The target was membrane protein EE50 from an unclassified Proboscivirus, or possibly one domain of it: MKLTHHTGNLKIFIYCCVFFIYIALNQQKGVMSIQTITRTNIRNESVSLGGNITFGVNASNYQMVAWMHNSSQIIVHWDGGKHRVTRPNVKSETPTHITILNAGFNDSGLYTLIVFTNLSSTKYFFLNVNGTDGI

The starting design was a 63-residue helical minibinder: NALRELDSEAGLLREPVKSARRMIEFLEELIEEAERSGGPDAPAEIEKYRRYIREFQRELDAA

This is the structural model for those sequences.
Amino acid sequence: MKLTHHTGNLKIFIYCCVFFIYIALNQQKGVMSIQTITRTNIRNESVSLGGNITFGVNASNYQMVAWMHNSSQIIVHWDGGKHRVTRPNVKSETPTHITILNAGFNDSGLYTLIVFTNLSSTKYFFLNVNGTDGI
Amino acid sequence: NALRELDSEAGLLREPVKSARRMIEFLEELIEEAERSGGPDAPAEIEKYRRYIREFQRELDAA
């Protein structure tokens, strides 16, 4: 009778150890992913004033997509059937791409793409609108 | 040049936190809209948005 109780405690202890090892490994993976996104995976984009530019990623099987400008304005939202674009000079023919038309200086800045599957994935693009016209 | 790059990227390092907070706010707005509409899919949509909020909150807590 008491052996069954001690055996149950040993199983619980082993599962807890495996769980903590799993958490530690996932935390290391998570930290590496964040560092990659913020330090090396910021994509720089450039367009001349008045020009057009398209940028994004190739992705599939997403449930929802959002684009932000300067971490404040949601400019594109897609959620499986509804595709909303809130800026007149912005197009988004596929949810994971954005086209800036007739770019002005206020289109410069950070664009954040968030792609939602089972987990979210975030990608950063920094757009610089240059004052030299490309005529 | 490494110091100037770090200063420029230090300004950008706050952007993931701002983006996550704004996304949580947007997801809360979507929950409110789903609650107002009250359609047959609303409970499933709300649970989906709450799961995404928990993911972003965990990322903010780890930062």

The binder's second and third helices lay against the target's strands and adjoining loops. The site had a hydrophobic middle, including Ala66, Met68, Ile114 and Phe116, bordered by polar residues such as Gln63, Ser71 and Ser72. All structures and outcomes here were computed rather than measured, with each change judged from a predicted complex. Each mutant was made from the baseline, the best design up to that point.

## Mutant 1: positions 9 and 26

The binder's Glu9 was changed to Asp and Phe26 to Ser, both in the second helix. Glu9 had no lasting contact, while Phe26 rested against target Ile74 and His77.

Predicted affinity was far lower, and the binder could not be placed reliably. Losing the aromatic ring was the likelier cause, since serine covers little surface, but neither change was tested alone.

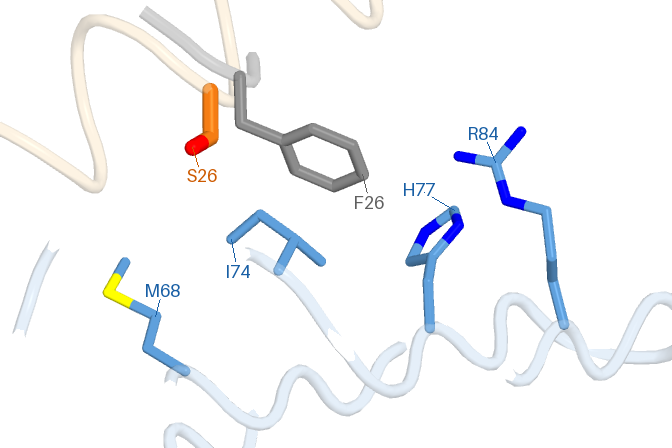
Phe26 to Ser, overlaid on the baseline pose near target Ile74 and His77, with the old side chain gray, the new one orange and target residues blue. These views use one predicted model apiece and draw its polar contacts as dashes; a bond that most other predictions lack is treated as absent in the text.

## Mutant 2: positions 22 and 59

This mutant changed Arg22 to Tyr and Glu59 to Met. Arg22 lay along target Met68 and Ser72 and hydrogen-bonded to the Ser72 backbone. Glu59, in the third helix, only grazed target Ile34.

The pair was predicted to weaken binding severely, leaving no dependable pose. A rigid ring may have been unable to reproduce arginine's reach to the backbone, though Met59 could have contributed.

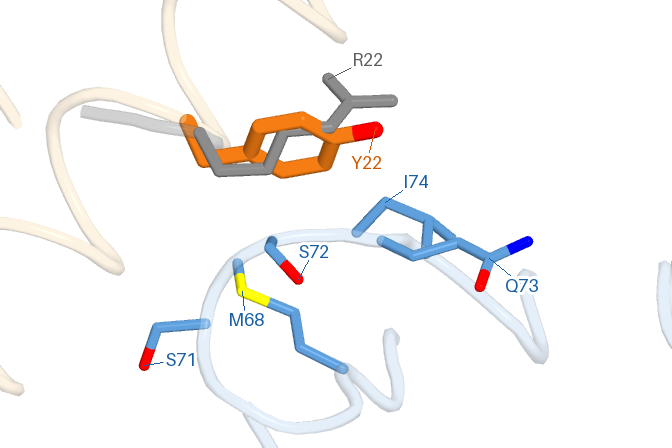
Arg22 to Tyr, with target Met68, Ser72 and Ile74.

## Mutant 3: positions 22, 55 and 56

Three changes came together: Arg22 to Glu, Glu55 to Asp and Phe56 to Leu. Arg22 held the target's Ser72 backbone, Glu55 touched target Leu119 and bonded to the Ser120 backbone, and Phe56 covered target Ile114 and Phe116.

The mutant scored below the baseline. Glu22 kept the packing without the hydrogen bond, Asp55 made only marginal contact, and Leu56 no longer reached Ile114. Any of these losses could have mattered.

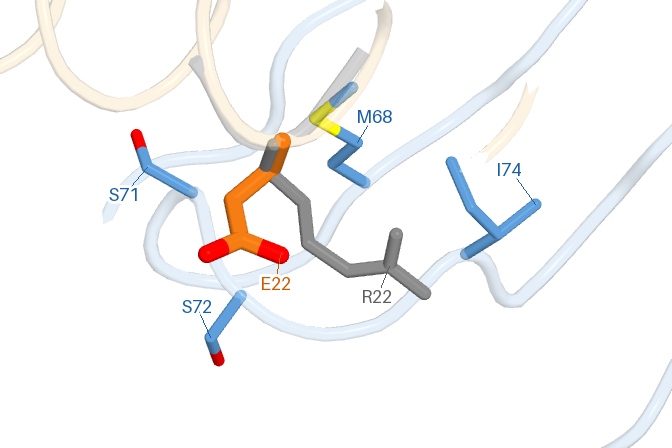
Arg22 to Glu, beside target Met68, Ser71 and Ser72.

## Mutant 4: position 16

Pro16, in the binder's second helix, sat against target Thr38 and Tyr124. The change was Pro16 to Glu.

Predicted affinity was higher, and this became the baseline. The pose shifted and Glu16 met target Thr36, while binder Ser19 and Glu55 lost hydrogen bonds. The contacts did not explain the gain well. Proline lacks the backbone NH that helices use, so removing it may have let the helix settle better.

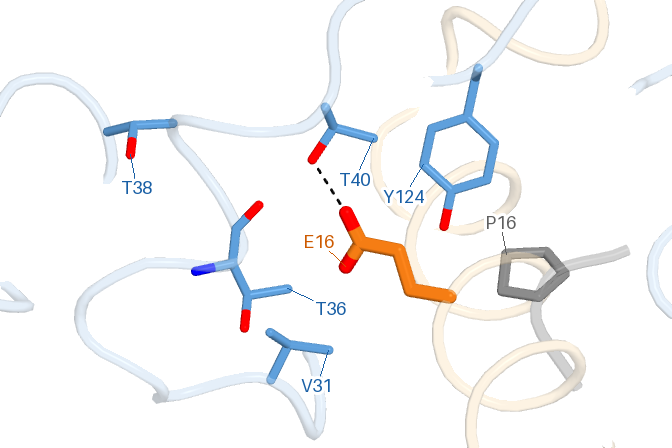
Pro16 to Glu, among target Thr36, Thr38 and Tyr124.

## Mutant 5: position 22

Next came Arg22 to Lys. In this baseline the arginine touched target Met68, Ser72 and Ile74, still bonding to the Ser72 backbone.

The change was predicted to be harmful. The binder moved, and lysine kept Met68 and Ser72 but lost Ile74 and the hydrogen bond. Positive charge alone was apparently insufficient without arginine's longer reach and flat, hydrogen-donating tip.

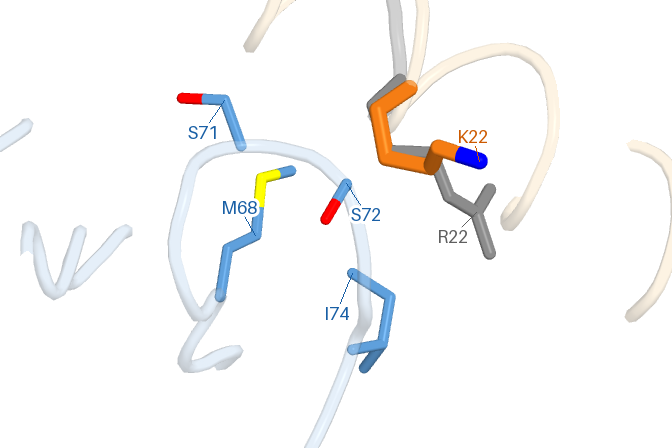
Arg22 to Lys, near target Met68, Ser72 and Ile74.

## Mutant 6: position 52

Tyr52 to Phe removed one hydroxyl from the binder's third helix. The tyrosine hydrogen-bonded to target Gln63 and leaned on Met64 and Phe116.

Predicted affinity fell. In a shifted pose, Phe52 retained only Phe116. The hydroxyl probably anchored the ring where the hydrophobic patch met its polar border.

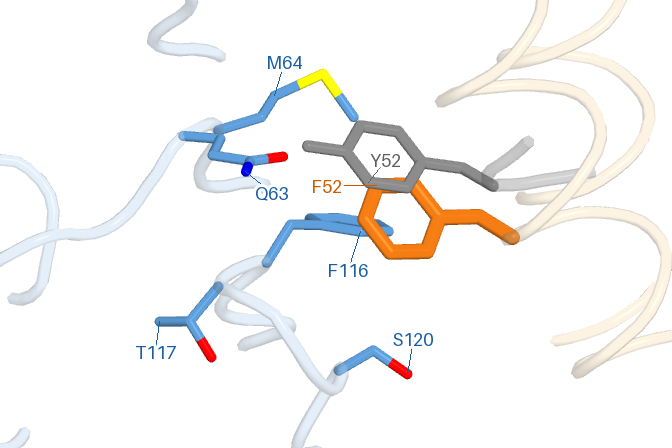
Tyr52 to Phe, with target Gln63, Met64 and Phe116.

## Mutant 7: positions 18 and 22

The changes were Lys18 to Arg and Arg22 to Gly. Lys18 touched target Ser71, one helical turn from Arg22 and its contacts with target Met68, Ser72 and Ile74.

This mutant scored far below the baseline. The pose moved, with Arg18 still on Ser71 and Gly22 scarcely reaching Met68. Glycine was the likelier cause, as it removed a well-connected side chain and tends to destabilize helices.

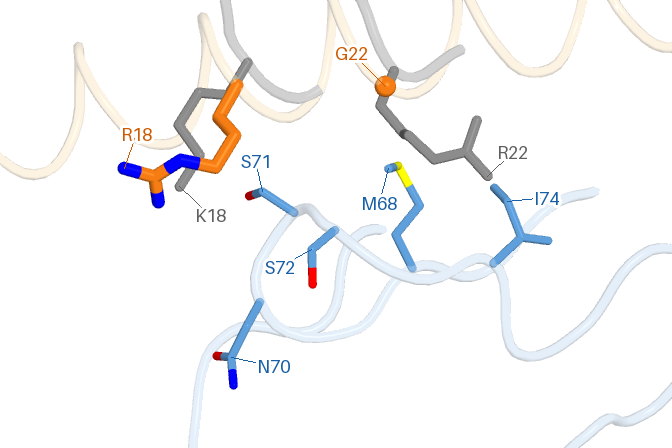
Arg22 to Gly and Lys18 to Arg, by target Met68, Ser71 and Ser72.

## Mutant 8: position 51

Arg51, in the binder's third helix, only brushed target Gln63 and Asn118. The change was Arg51 to Ser.

It was predicted to weaken binding. Ser51 made no steady contact and the pose shifted. So little contact was lost that the cause remained unclear, though serine's weaker helix preference was one possibility.

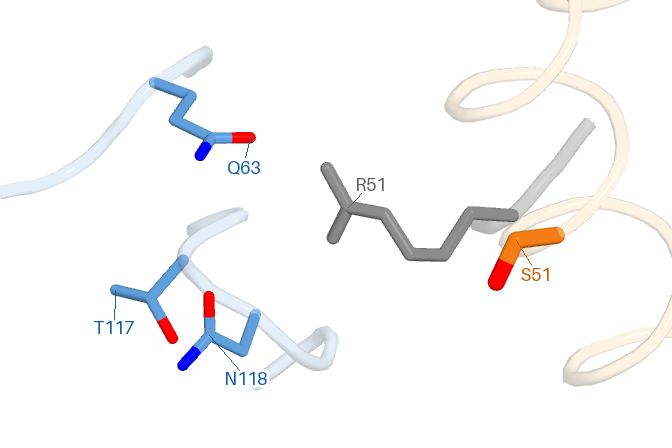
Arg51 to Ser, near target Gln63 and Asn118.

## Mutant 9: positions 19 and 55

This mutant combined Ser19 to Ile with Glu55 to Leu. Ser19 touched target Met68, and Glu55 skimmed target Asn118, Leu119 and Ser120.

The pair was predicted to strengthen binding, and both changes were carried forward. Ile19 fitted against Met68, Ser71 and Thr112, whereas Leu55 just grazed Ser120. The pose shifted, bringing binder Leu3 onto target Phe126 and the Asp7 backbone into a hydrogen bond with target Arg39. Better filling at position 19 was a plausible reason, but Leu55 may have helped.

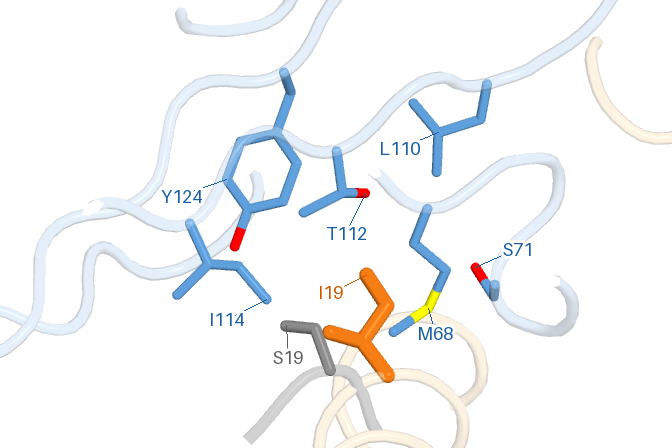
Ser19 to Ile, among target Met68, Ser71 and Thr112.

## Mutant 10: positions 16 and 59

The changes were Glu16 to Ala and Glu59 to Asn. Glu16 touched target Thr36 and Ile37 and bonded to the Ile37 backbone, while Glu59 lightly met target Ile34.

Predicted affinity was about the same, so the baseline stayed. Ala16 had no steady contact and Asn59 only brushed Ile37. This suggested that the earlier gain at position 16 owed more to removing proline than to adding glutamate.

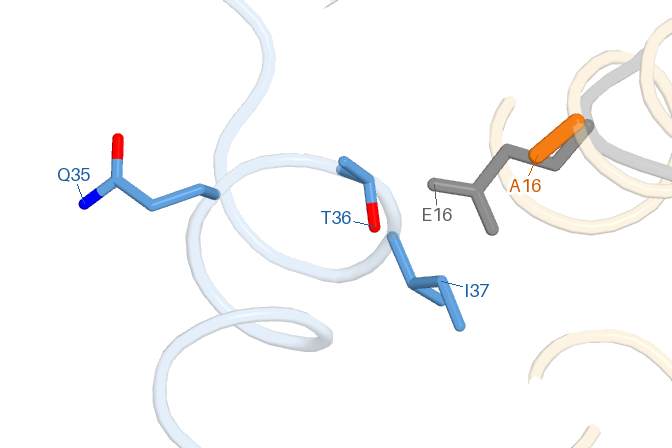
Glu16 to Ala, beside target Thr36 and Ile37.

## Mutant 11: positions 19, 23 and 48

Here the changes were Ile19 to Leu, Met23 to Ile and Lys48 to Asp. Ile19 touched target Met68, Ser71 and Thr112. Met23 nestled among target Ala66, Met68, Ile114 and Phe116, and Lys48 formed a salt bridge with target Asp79.

The mutant scored far below the baseline and had no reliable placement. Branched isoleucine may have fitted poorly where flexible methionine had lain, and Asp48 would be expected to repel Asp79. The three effects could not be separated.

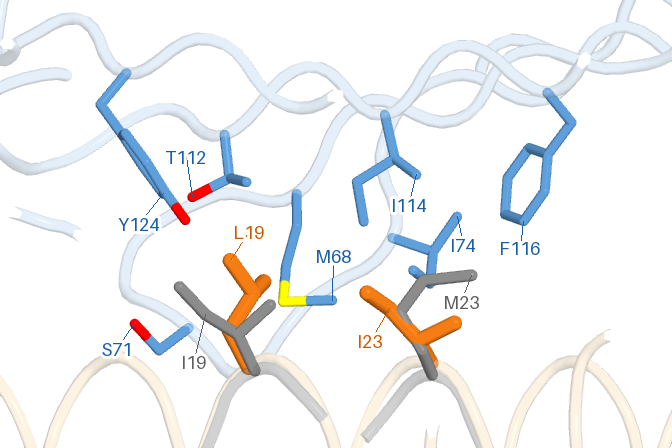
Ile19 to Leu and Met23 to Ile, overlaid on the baseline pose near target Met68, Ile114 and Phe116.

## Mutant 12: position 19

Ile19 to Val trimmed one carbon from the side chain facing target Met68, Ser71 and Thr112.

The change was predicted to be harmless but brought no gain, and Ile19 stayed. Valine kept all three contacts and added target Ile114. Either of these branched hydrophobic residues seemed able to fill the space.

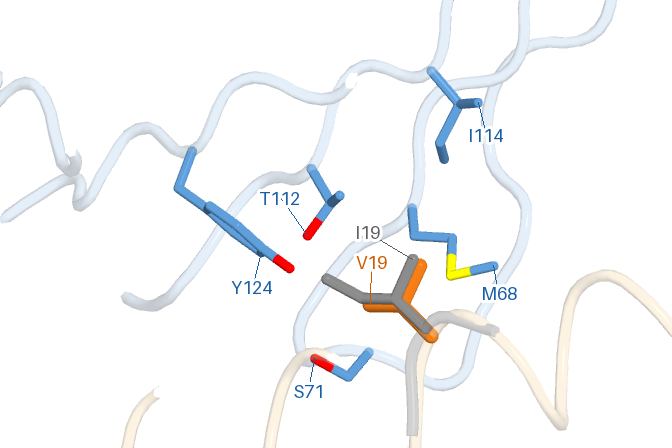
Ile19 to Val, with the old binder overlaid on the new pose near target Met68, Thr112 and Ile114.

## Mutant 13: positions 2, 3 and 4

The first helix received Ala2 to Ile, Leu3 to Lys and Arg4 to Ala. Ala2 grazed target Asn70 and Phe126, Leu3 rested on Phe126, and Arg4 had no regular partner.

Predicted affinity rose, and all three changes entered the baseline. Ile2 lay against target Leu110 and Phe126, Lys3 kept the Phe126 contact, and Ala4 made none. Binder Leu6 also reached Leu110. Fuller coverage of this hydrophobic patch probably helped, although no single change could be credited.

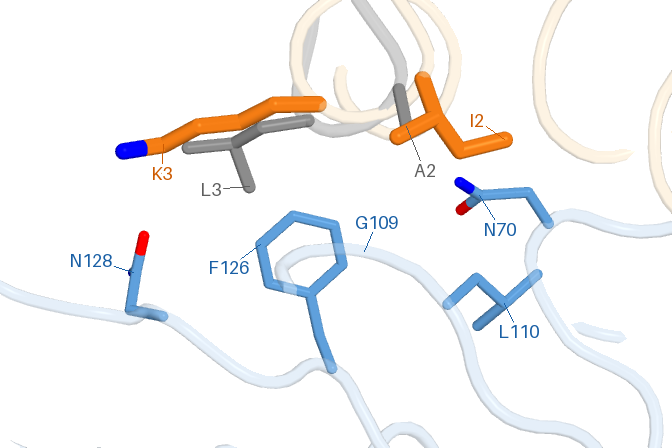
Ala2 to Ile and Leu3 to Lys, by target Leu110 and Phe126.

## Mutant 14: positions 8 and 33

The changes were Ser8 to Glu and Glu33 to Asp. Ser8, in a binder loop, brushed target Arg39. Glu33, in the second helix, formed a salt bridge with target Arg84.

Together they were predicted to be harmful. Neither new residue held a contact, and binder Lys3 and Leu6 came away from target Phe126. Aspartate may have been too short for the bridge, while Glu8 may have disturbed the first helix.

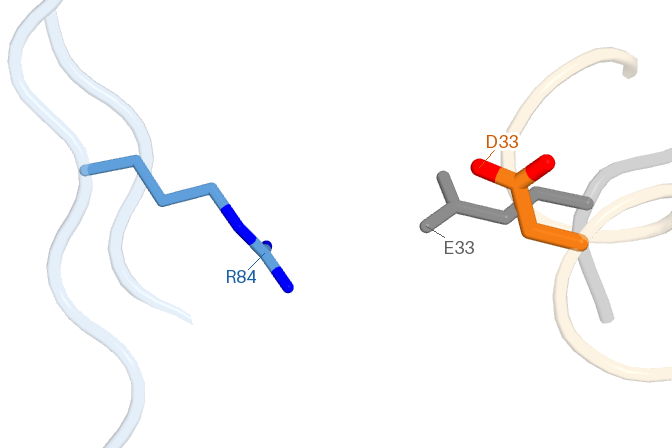
Glu33 to Asp, with target Arg84.

## Mutant 15: positions 52 and 59

This mutant paired Tyr52 to Asn with Glu59 to Asp. Tyr52 bonded to target Gln63 and touched Met64 and Phe116, while Glu59 now lay against target Ile34.

Predicted affinity was lower. The pose shifted, leaving Asn52 with only Phe116 and Asp59 faintly touching target Ser33. Both shorter side chains lost partners, so either could have been responsible.

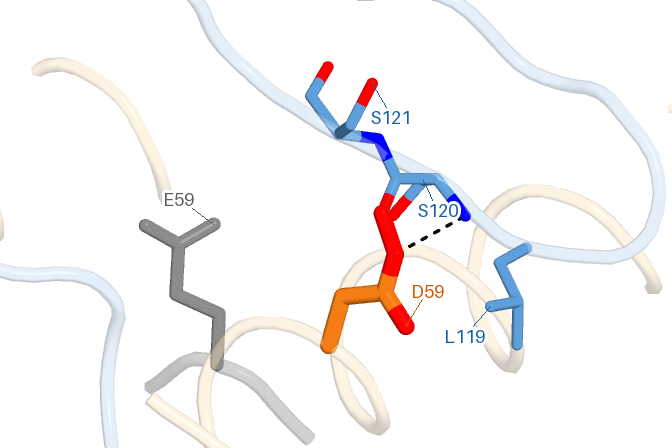
Glu59 to Asp, with the old binder overlaid on the new pose near target Leu119, Ser120 and Ser121.

## Mutant 16: positions 18 and 52

Tyr52 to Asn came again, now with Lys18 to Arg. The old residues touched target Gln63, Met64 and Phe116, and target Ser71, respectively.

The mutant scored below the baseline. Arg18 preserved its contact, but Asn52 again lost Gln63 and Met64. Taken with the Phe52 result, this suggested that the position needed both the ring and its hydroxyl.

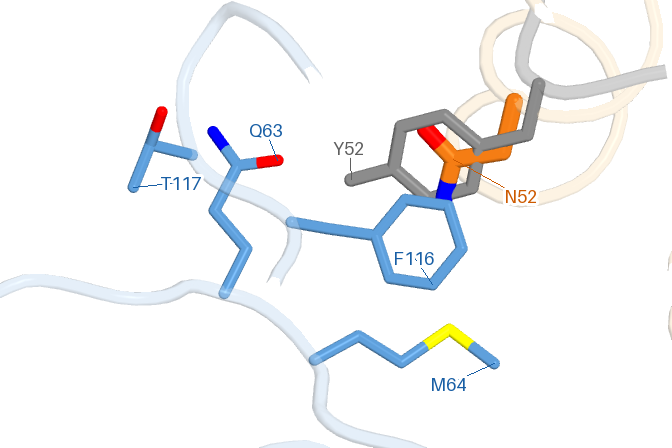
Tyr52 to Asn, near target Gln63, Met64 and Phe116.

## Mutant 17: positions 13 and 45

The changes were Leu13 to Arg in the second helix and Glu45 to Lys in the third. Neither old residue had a steady target contact.

Predicted affinity was essentially unchanged, and neither change was kept. Arg13 hydrogen-bonded to the target's Ile37 backbone, as did binder Glu16, while Lys45 stayed free. Bonds at this loop may have done little more than replace bonds to water.

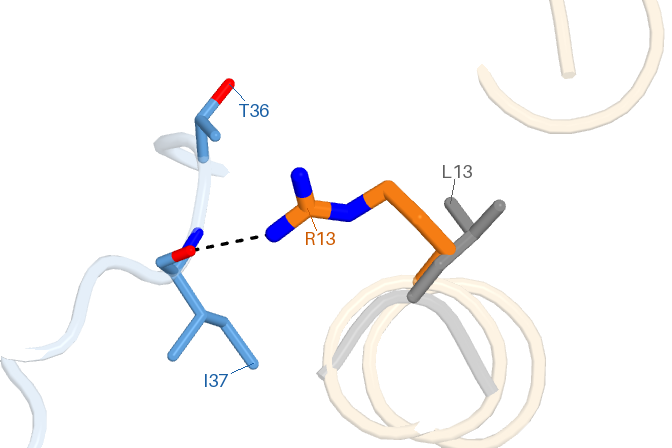
Leu13 to Arg, beside target Thr36 and Ile37.

## Mutant 18: positions 6 and 26

This mutant carried Leu6 to Tyr and Phe26 to Met. Leu6 touched target Leu110 and Phe126, and Phe26 touched target Ile74 and His77.

The pair was predicted to weaken binding greatly. Both new residues kept the same partners, although binder Phe56 lost target Ile34 and Ile114. The contacts hardly explained so large a drop. Tyrosine's bulk or the missing ring at position 26 may have spoiled the fit.

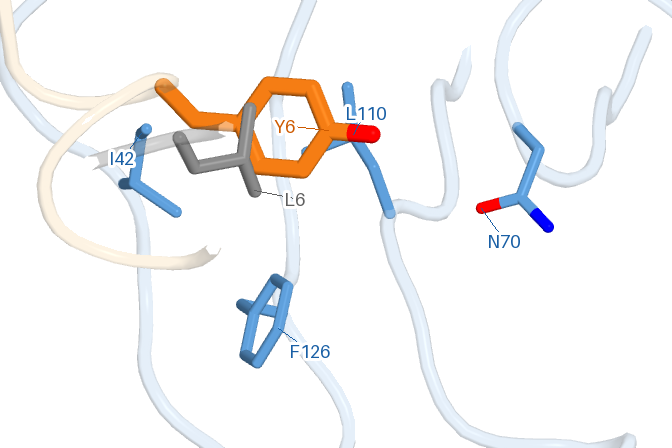
Leu6 to Tyr, with target Leu110 and Phe126.

## Mutant 19: position 19

Ile19 to Asn put a polar side chain where isoleucine met target Met68, Ser71 and Thr112.

Predicted affinity was lower, and the baseline stayed. Asn19 came near those residues and target Ile114, Thr122 and Tyr124, but sat snugly against none. An amide without a hydrogen-bond partner probably suited this space less well than isoleucine or valine.

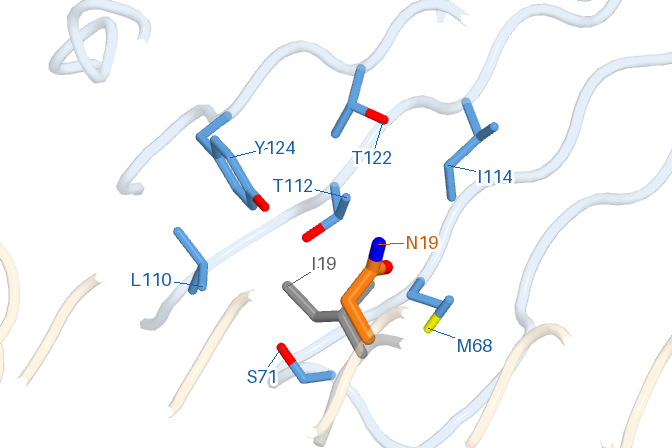
Ile19 to Asn, among target Met68, Thr112 and Tyr124.

## The resulting design and the target's preferences

The best design was mutant 13, which scored far above the start and had a confidently predicted interface. It carried Ala2 to Ile, Leu3 to Lys, Arg4 to Ala, Pro16 to Glu, Ser19 to Ile and Glu55 to Leu. Its sequence was: NIKAELDSEAGLLREEVKIARRMIEFLEELIEEAERSGGPDAPAEIEKYRRYIRLFQRELDAA

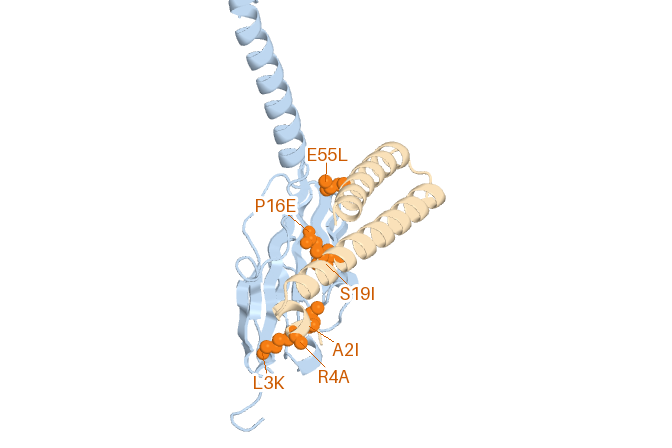
The whole final complex, with the target pale blue, the binder pale orange and side chains that differ from the start as orange spheres.

The predictions favored broad hydrophobic coverage held by a few precise polar contacts. Single changes gave the firmest evidence: binder Arg22 for the target's Ser72 backbone, Tyr52 for target Gln63 and Met64, and isoleucine or valine at position 19 against target Met68 and Thr112. They also favored Arg51 over serine, and glutamate over proline at position 16, where alanine seemed tolerable too.

Evidence from combined changes was less certain. It favored binder Met23 and Phe56 over target Ile114 and Phe116, Phe26 against target Ile74 and His77, and Ile2 and Leu6 on target Leu110 and Phe126. At the rim, it supported keeping binder Glu33 opposite target Arg84 and Lys48 opposite target Asp79.

The predictions argued against proline at position 16, asparagine at 19, and the replacements tried for Arg22, Phe26 and Tyr52. Even conservative substitutions such as Arg22 to Lys and Tyr52 to Phe lowered predicted affinity, so shape and reach appeared to matter as much as charge or hydrophobicity.